# Shaping a nanobody against ExoI

The target is the succinoglycan biosynthesis protein ExoI from Rhodobacterales, possibly just one domain of it. The binder is a 121-residue nanobody.

Target sequence: MKRILTAASFILATTALAGGTYVRDADTIVVDGTPVRLNGVDAPELGTRSGRNAKRWMVNYLRGKTVTCDLNGERTYDRWVGVCYADGQDVGAAVIAAGHALDCPRYSGGRYRKLETAAAKSRLKRAGYCR

Starting nanobody: QVQLQESGGGLVQAGGSLRLSCTYSGQVIRILSMGWFRQAPGKERETVATIALFSRYTQYADAVKGRFTISRDNAKDTVYLEMNSLKPEDTAVYYCASSLVTPDAPPYYNWGQGTQVTVSS

A model of the two together, with the target as the first chain:
Amino acid sequence: MKRILTAASFILATTALAGGTYVRDADTIVVDGTPVRLNGVDAPELGTRSGRNAKRWMVNYLRGKTVTCDLNGERTYDRWVGVCYADGQDVGAAVIAAGHALDCPRYSGGRYRKLETAAAKSRLKRAGYCR
Amino acid sequence: QVQLQESGGGLVQAGGSLRLSCTYSGQVIRILSMGWFRQAPGKERETVATIALFSRYTQYADAVKGRFTISRDNAKDTVYLEMNSLKPEDTAVYYCASSLVTPDAPPYYNWGQGTQVTVSS
Repeated sequence: MKRILTAASFILATTALAGGTYVRDADTIVVDGTPVRLNGVDAPELGTRSGRNAKRWMVNYLRGKTVTCDLNGERTYDRWVGVCYADGQDVGAAVIAAGHALDCPRYSGGRYRKLETAAAKSRLKRAGYCR
Repeated sequence: QVQLQESGGGLVQAGGSLRLSCTYSGQVIRILSMGWFRQAPGKERETVATIALFSRYTQYADAVKGRFTISRDNAKDTVYLEMNSLKPEDTAVYYCASSLVTPDAPPYYNWGQGTQVTVSS
């Protein structure tokens, strides 16, 4: 009796968002095909639980919103550096206020520092380059 | 818990100007952005203008671009809507709103009570 092996169609589970926005991780989003590194946001690495939770939060946060970005002219690898707005809300401010990232004061000048939650400060480790 | 207090509505002739004010208080650290919205009789509430509180980013509905200006005064915890060249179709109840975020939910709007703007022809 032969059992048919169902070849699992390997659909890369990209969490696609309306309006051509895609989340790489909590500090990098792709807006209309343009990868944007969120300026001044220090998110945990994607390979950690905190990083996966932060990405999931960002996907849910951006769902159904129109995203625009103000790029500052810097590039890093394939990304432009900028500040993005989801229906007019600062995306970097939102992810930090939600407890999923820390301010990166070297690049933000401390812009998001007051939004950091006590829980995030105790749970997350600020990257050395943010000092 | 953010409290919003609107003021500055009223009756004005077409072509005139008004300035709306919205003072916010309470847990203001949680506010990501402020906005003005309006609802005319028989219509859905619509965005008029928004301002991010952590940058100078502003956004306007097409119908008000060039006529309305949103601004903020962080020292007074107040957001303004300067309305110029008013038209009868600008007649609506205008609401101030703050966008708040929680860890496990999308941001939501906290709404003021509204202030009536009436533009006569």

The site combines helices (including the target's Trp57, Tyr61, Ala94 and Leu115), strands (Asp70, Tyr85) and loops (Gln89, His100). Numbering runs sequentially along each chain, without an antibody scheme.

All structures, and all judgments of whether binding rises, falls or holds, are computed rather than measured. Each variant is built on the current lead and compared with it. The first lead is the starting nanobody, which cannot be placed reliably on the target.

## CDR2 and CDR3

The first variant changes tyrosine 57 to arginine in CDR2 and proline 103 to valine in CDR3, neither of which has dependable contacts. Its predicted grip on the target loosens. The pose stays uncertain, so contacts offer no explanation.

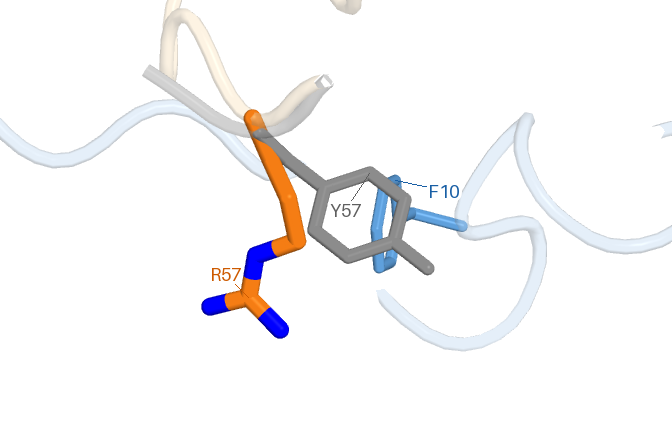
Tyrosine 57 to arginine near target Phe10, with the old binder laid onto the new pose; in close-ups, old side chains are gray, new ones orange and target residues blue. Only one of the repeated predictions is pictured each time, with dashes for its possible hydrogen bonds; the discussion ignores those that don't recur across predictions.

Next comes valine 101 to isoleucine, at a CDR3 position with no established partner. Once it is made, the modelled interaction is strengthened. A credible pose appears, with Ile101 against the target's Ala94, Ala97 and Ala98. Alanines leave a shallow hydrophobic surface, which the extra carbon probably helps to cover. This becomes the current lead.

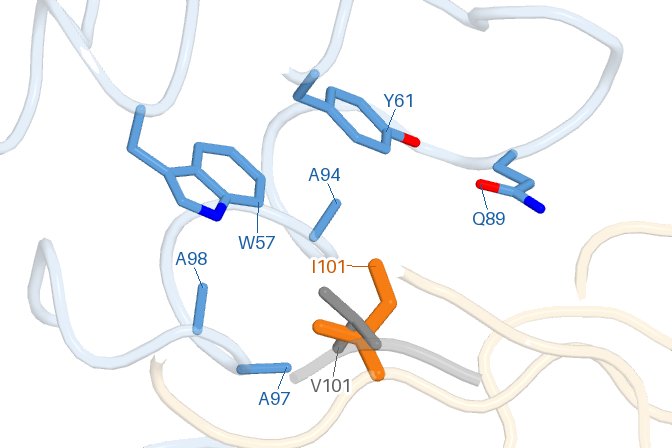
Valine 101 to isoleucine, with target Ala94, Ala97 and Ala98.

In CDR2, Tyr57 hydrogen-bonds to the target's Thr68 and rests on Tyr85 and Gly88, while Gln59 bonds to the Gly88 backbone. Engineered into the lead, tyrosine 57 to glycine and glutamine 59 to glutamate sharply loosen predicted binding. No reliable pose remains. Glycine removes the ring, and glutamate cannot donate a hydrogen bond as glutamine does; either could be responsible.

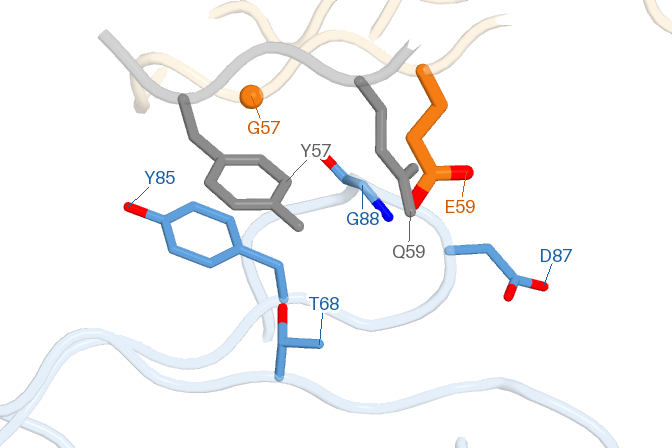
Tyrosine 57 to glycine and glutamine 59 to glutamate, with target Thr68, Tyr85 and Gly88.

## CDR1 and the region around target Leu115

The binder's Ile29 lies against the target's Lys114. With isoleucine 29 to phenylalanine, the computed grip loosens and the placement becomes uncertain. The rigid ring may fit poorly where the branched chain sat.

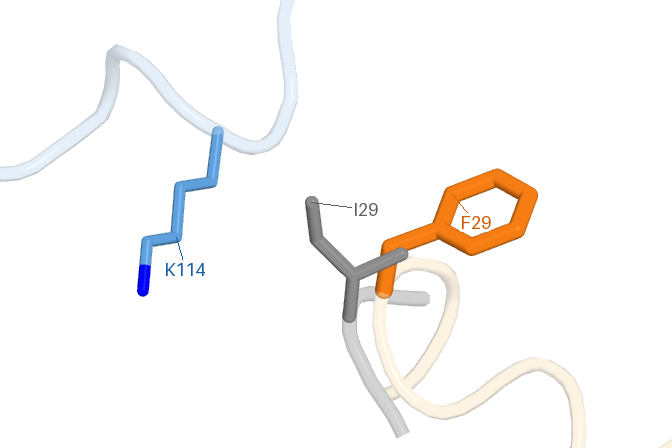
Isoleucine 29 to phenylalanine, with target Lys114.

Its neighbor Arg30 hydrogen-bonds to the backbone of target Ala97. Once arginine 30 to isoleucine is made, the predicted interaction is greatly strengthened. Ile30 nestles against the target's Leu115, and although Ile29 leaves Lys114, CDR3 gains hydrogen bonds from the backbones of Asp104 and Ala105 to target Ala98 and Trp57, respectively. A compact hydrophobic group probably suits this patch better than a long, charged one, letting the loops settle. This variant takes the lead.

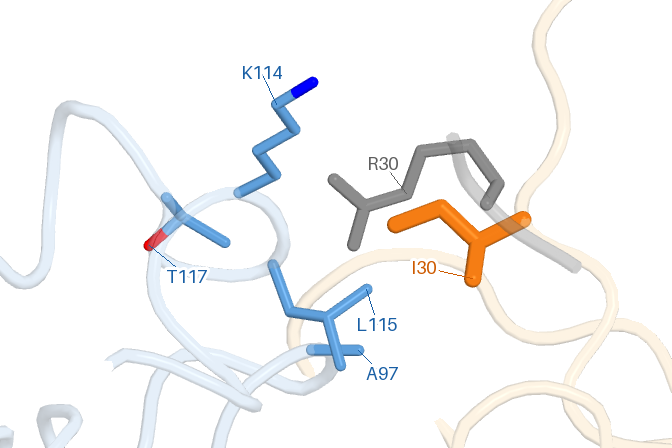
Arginine 30 to isoleucine, with target Ala97, Lys114 and Leu115.

## The helical face and the neighboring strands

The next variant combines glutamine 59 to serine, isoleucine 101 to valine and alanine 105 to valine. In the lead, Gln59 bonds to the target's Gly88 backbone, Ile101 touches Trp57 and the alanine patch, and Ala105's backbone bonds to Trp57. Together, the substitutions severely loosen modelled binding, leaving no trustworthy pose. Undoing the earlier gain at 101 is a plausible cause, though the other changes may contribute.

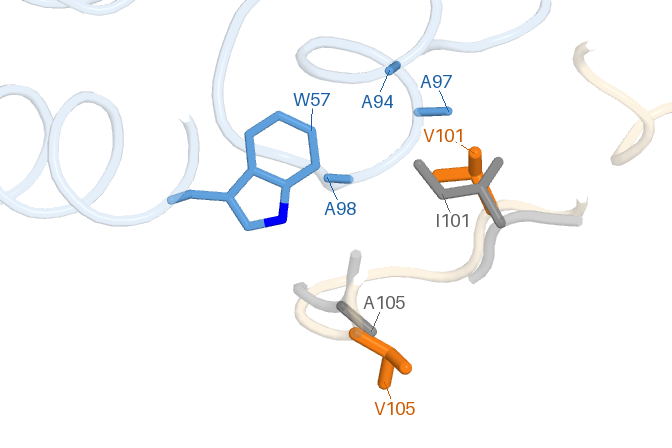
Isoleucine 101 to valine and alanine 105 to valine, with target Trp57, Ala94, Ala97 and Ala98.

Another variant pairs isoleucine 101 to valine with isoleucine 30 to serine and proline 107 to leucine. Ile30 meets the target's Leu115, and Pro107 sits on its Tyr61. The expected grip loosens dramatically, and the nanobody has no clear placement. Shrinking both isoleucines probably costs hydrophobic contact, while replacing proline may relax the loop.

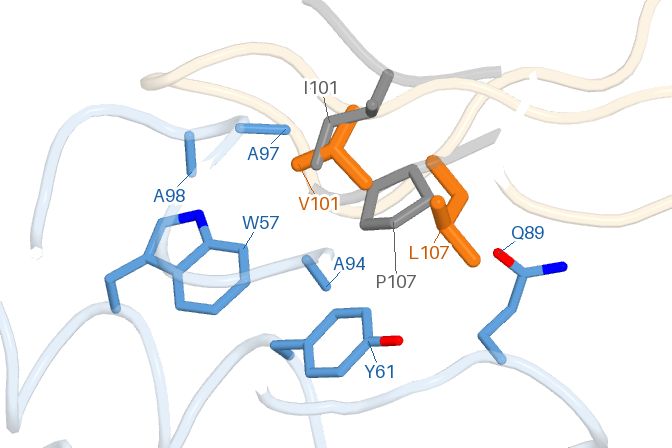
Isoleucine 101 to valine and proline 107 to leucine, with target Tyr61 and the alanine patch.

Now come alanine 52 to serine, tyrosine 57 to arginine and proline 106 to glycine. Ala52 and Tyr57 both touch the target's Tyr85, Tyr57 also bonds to Thr68, and Pro106 grazes Trp57 and Asn60. Once these are made, the computed interaction is badly undermined.

Ser52 hydrogen-bonds to target Gln89, and Arg57 forms a salt bridge with Asp70 while staying on Tyr85. But the pose shifts. Binder Phe54 and Gln59 find new partners, while Leu32 leaves target Ala93, and Ser55 and Ser99 lose their bonds to Tyr85 and Gln89. Attractive new contacts can accompany a poorer overall fit, perhaps here because glycine makes CDR3 more flexible.

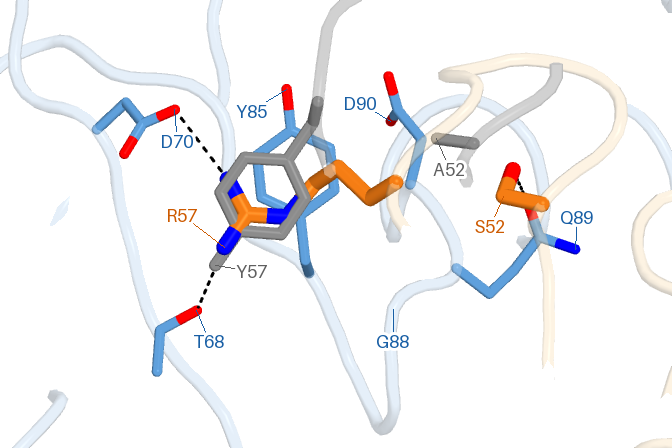
Alanine 52 to serine and tyrosine 57 to arginine, with target Asp70, Tyr85 and Gln89.

The following variant makes isoleucine 101 to valine, at the alanine patch, and alanine 105 to glycine, where the backbone bonds to target Trp57. Engineered into the lead, the pair greatly loosens predicted binding, and the pose is no longer dependable. Every return to Val101 has fared poorly, consistent with a need for isoleucine's reach, though each came with other changes.

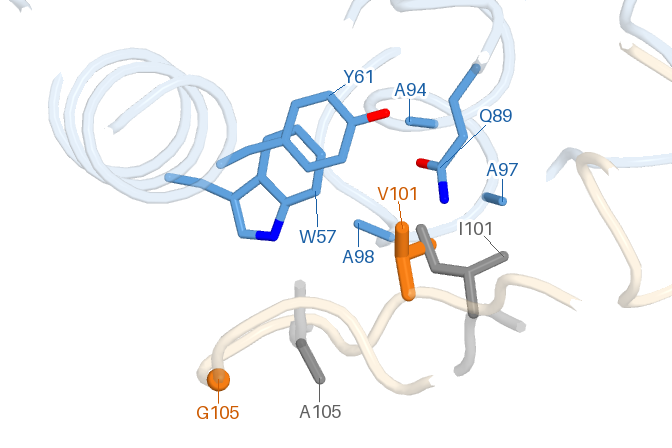
Isoleucine 101 to valine and alanine 105 to glycine, with target Trp57, Ala94, Ala97 and Ala98.

## Around target Gln89

The binder's Tyr109 only brushes the target's Asp87 and Gln89. With tyrosine 109 to tryptophan, the modelled grip neither tightens nor loosens appreciably. Trp109 merely skims Gln89, while binder Pro107 gains contact with Gln89 and Pro103 loses target Thr117. The larger ring seems to add little at this edge, and the lead stays unchanged.

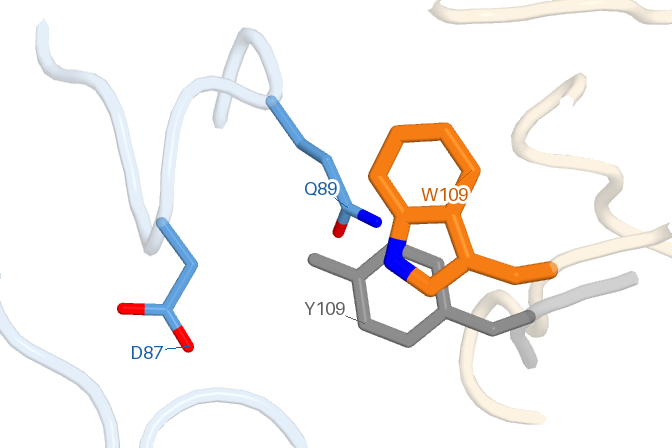
Tyrosine 109 to tryptophan, with target Asp87 and Gln89.

Binder Ser33 rests against target Gln89, and binder Phe54 against Ala93 and Leu115. Once serine 33 to glycine and phenylalanine 54 to tyrosine are made, the predicted interaction is strengthened. Gly33 hydrogen-bonds through its backbone to Gln89, Tyr54 keeps the Leu115 contact, and Ser55 gains a bond to target Asp90. Binder Ser99 loses its bond to Gln89, Ile101 leaves Trp57, and Pro103 leaves Thr117. Glycine may allow a closer approach, but neither substitution is tested alone. Both enter the lead.

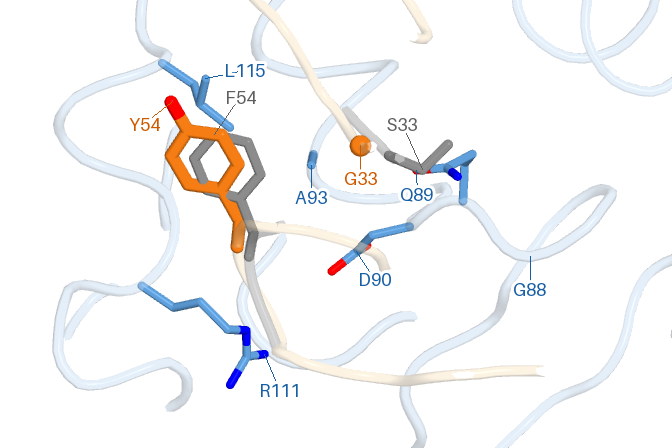
Serine 33 to glycine and phenylalanine 54 to tyrosine, with target Gln89, Ala93 and Leu115.

## CDR2 and its partners across the site

Next are tyrosine 54 to serine, at the contact with target Leu115, and aspartate 104 to tyrosine. Asp104 hydrogen-bonds to target His100 and, backbone to backbone, to Ala98. Engineered into the lead, these changes drastically loosen computed binding, with no convincing pose. Losing a ring on one side and crowding a polar contact on the other could each explain it.

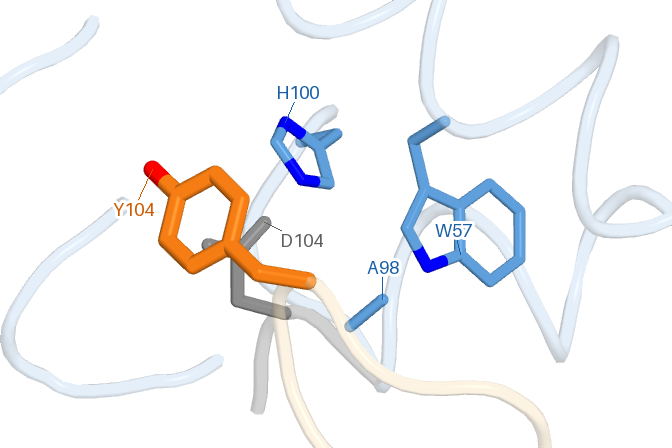
Aspartate 104 to tyrosine, with target Trp57, Ala98 and His100.

Three familiar substitutions now come together: alanine 52 to serine, tyrosine 57 to arginine and tyrosine 109 to tryptophan. Ala52 and Tyr57 lean on the target's Tyr85, while Tyr109 grazes Asp87 and Gln89. The predicted grip tightens, and all three join the lead.

Arg57 pairs with target Asp70 and still lies along Tyr85, Trp109 settles onto Gln89, and Ser52 makes only glancing contacts. Arginine plausibly suits a spot offering both an acid and an aromatic face. Yet both earlier Arg57 variants did worse, so context appears to matter: this one keeps the CDR3 prolines and includes Gly33 and Tyr54.

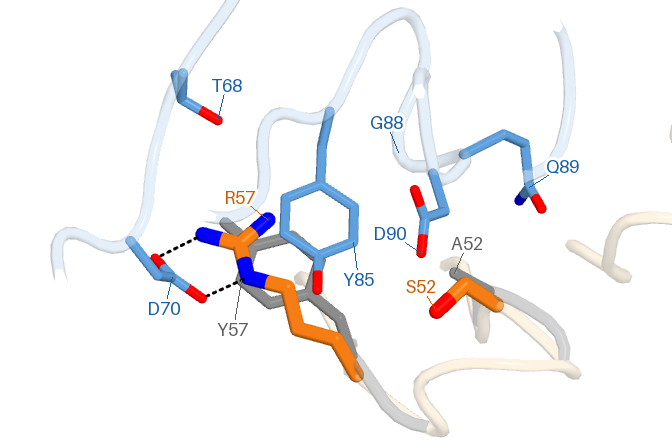
Alanine 52 to serine and tyrosine 57 to arginine, with target Asp70, Tyr85 and Gln89.

Tyrosine 54 to glycine alone removes the ring beside target Leu115. Once it is made, the modelled interaction is severely undermined and the pose becomes unreliable. This isolates position 54, suggesting that its bulk supports the interface, although glycine may also unsettle the loop.

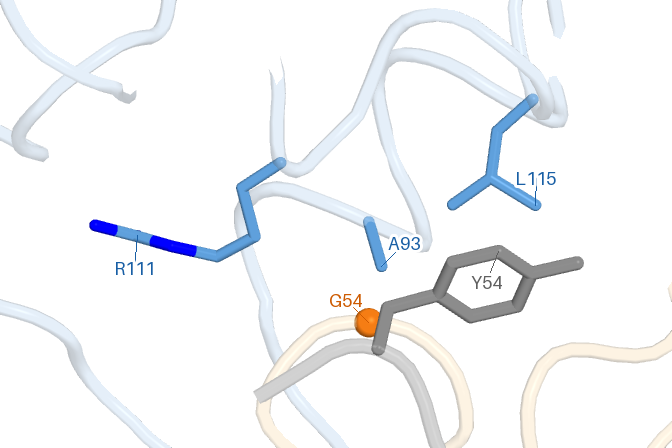
Tyrosine 54 to glycine, with target Ala93, Arg111 and Leu115.

Another variant makes tyrosine 54 to leucine, at that same contact, and arginine 57 to isoleucine, at the contact with target Asp70 and Tyr85. Engineered into the lead, they loosen expected binding by a wide margin, leaving the placement unresolved. Isoleucine cannot form the salt bridge, and leucine may be a poor stand-in for a flat ring; their effects cannot be separated.

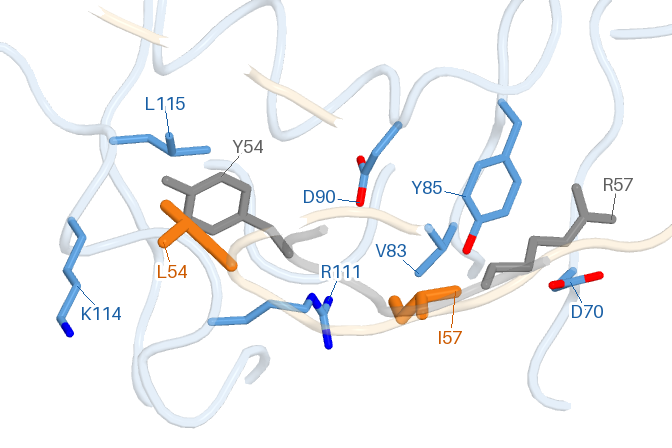
Tyrosine 54 to leucine and arginine 57 to isoleucine, with target Asp70, Tyr85 and Leu115.

The binder's Ser55 both touches and hydrogen-bonds to target Tyr85. With serine 55 to glycine, the predicted grip loosens sharply, and no dependable pose survives. This small side chain probably helps fix CDR2 in place.

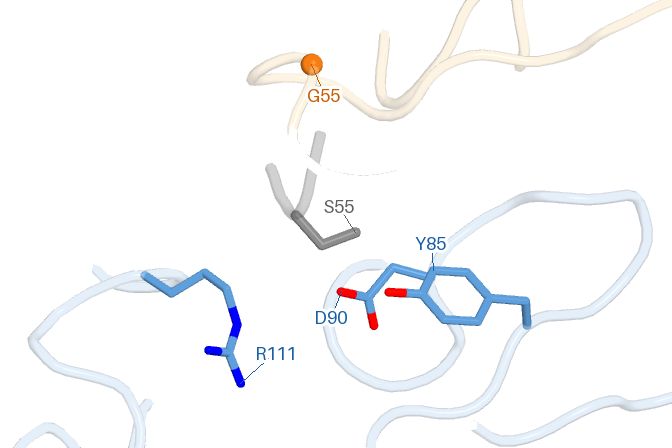
Serine 55 to glycine, with the variant laid onto the earlier pose beside target Tyr85, Asp90 and Arg111.

## What ExoI wants from a binder

The best design carries Ile30, Gly33, Ser52, Tyr54, Arg57, Ile101 and Trp109. It is predicted to bind far better than the start, with a confidently modelled interface.

Final nanobody: QVQLQESGGGLVQAGGSLRLSCTYSGQVIIILGMGWFRQAPGKERETVATISLYSRRTQYADAVKGRFTISRDNAKDTVYLEMNSLKPEDTAVYYCASSLITPDAPPYWNWGQGTQVTVSS

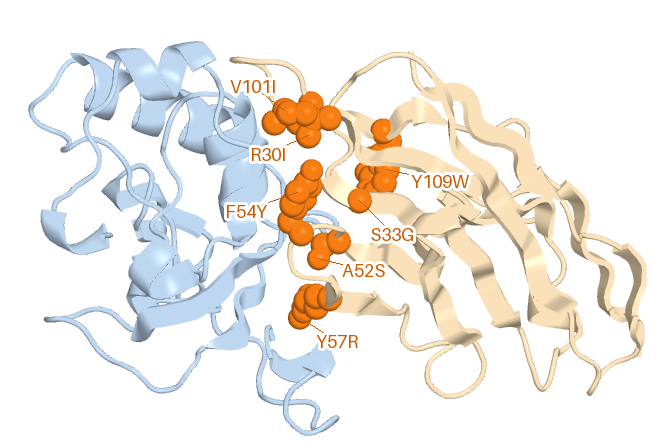
The final complex, with the target pale blue, the binder pale orange and side chains that differ from the start as orange spheres.

The predictions favor hydrophobic cover for the target's helices: isoleucine at binder position 101 over Ala94, Ala97 and Ala98, and isoleucine at 30 with an aromatic ring at 54 against Leu115. Binder Leu32 adds contact with Ala93 and Ala94.

Along the strands, they favor serine at 55 for target Tyr85 and, in the final context, arginine at 57 for Asp70. Target Gln89 meets the binder's Gly33 backbone, Ser99 and Trp109. In CDR3, the favored arrangement keeps Asp104 bonded to target Ala98 and His100, the Ala105 backbone bonded to Trp57, and Pro106 and Pro107 on Tyr61.

The predictions argue against phenylalanine at binder position 29, arginine at 30, glycine at 54 or 55, and valine at 101. Replacing the CDR3 prolines also looks risky, though that evidence comes only from combined substitutions.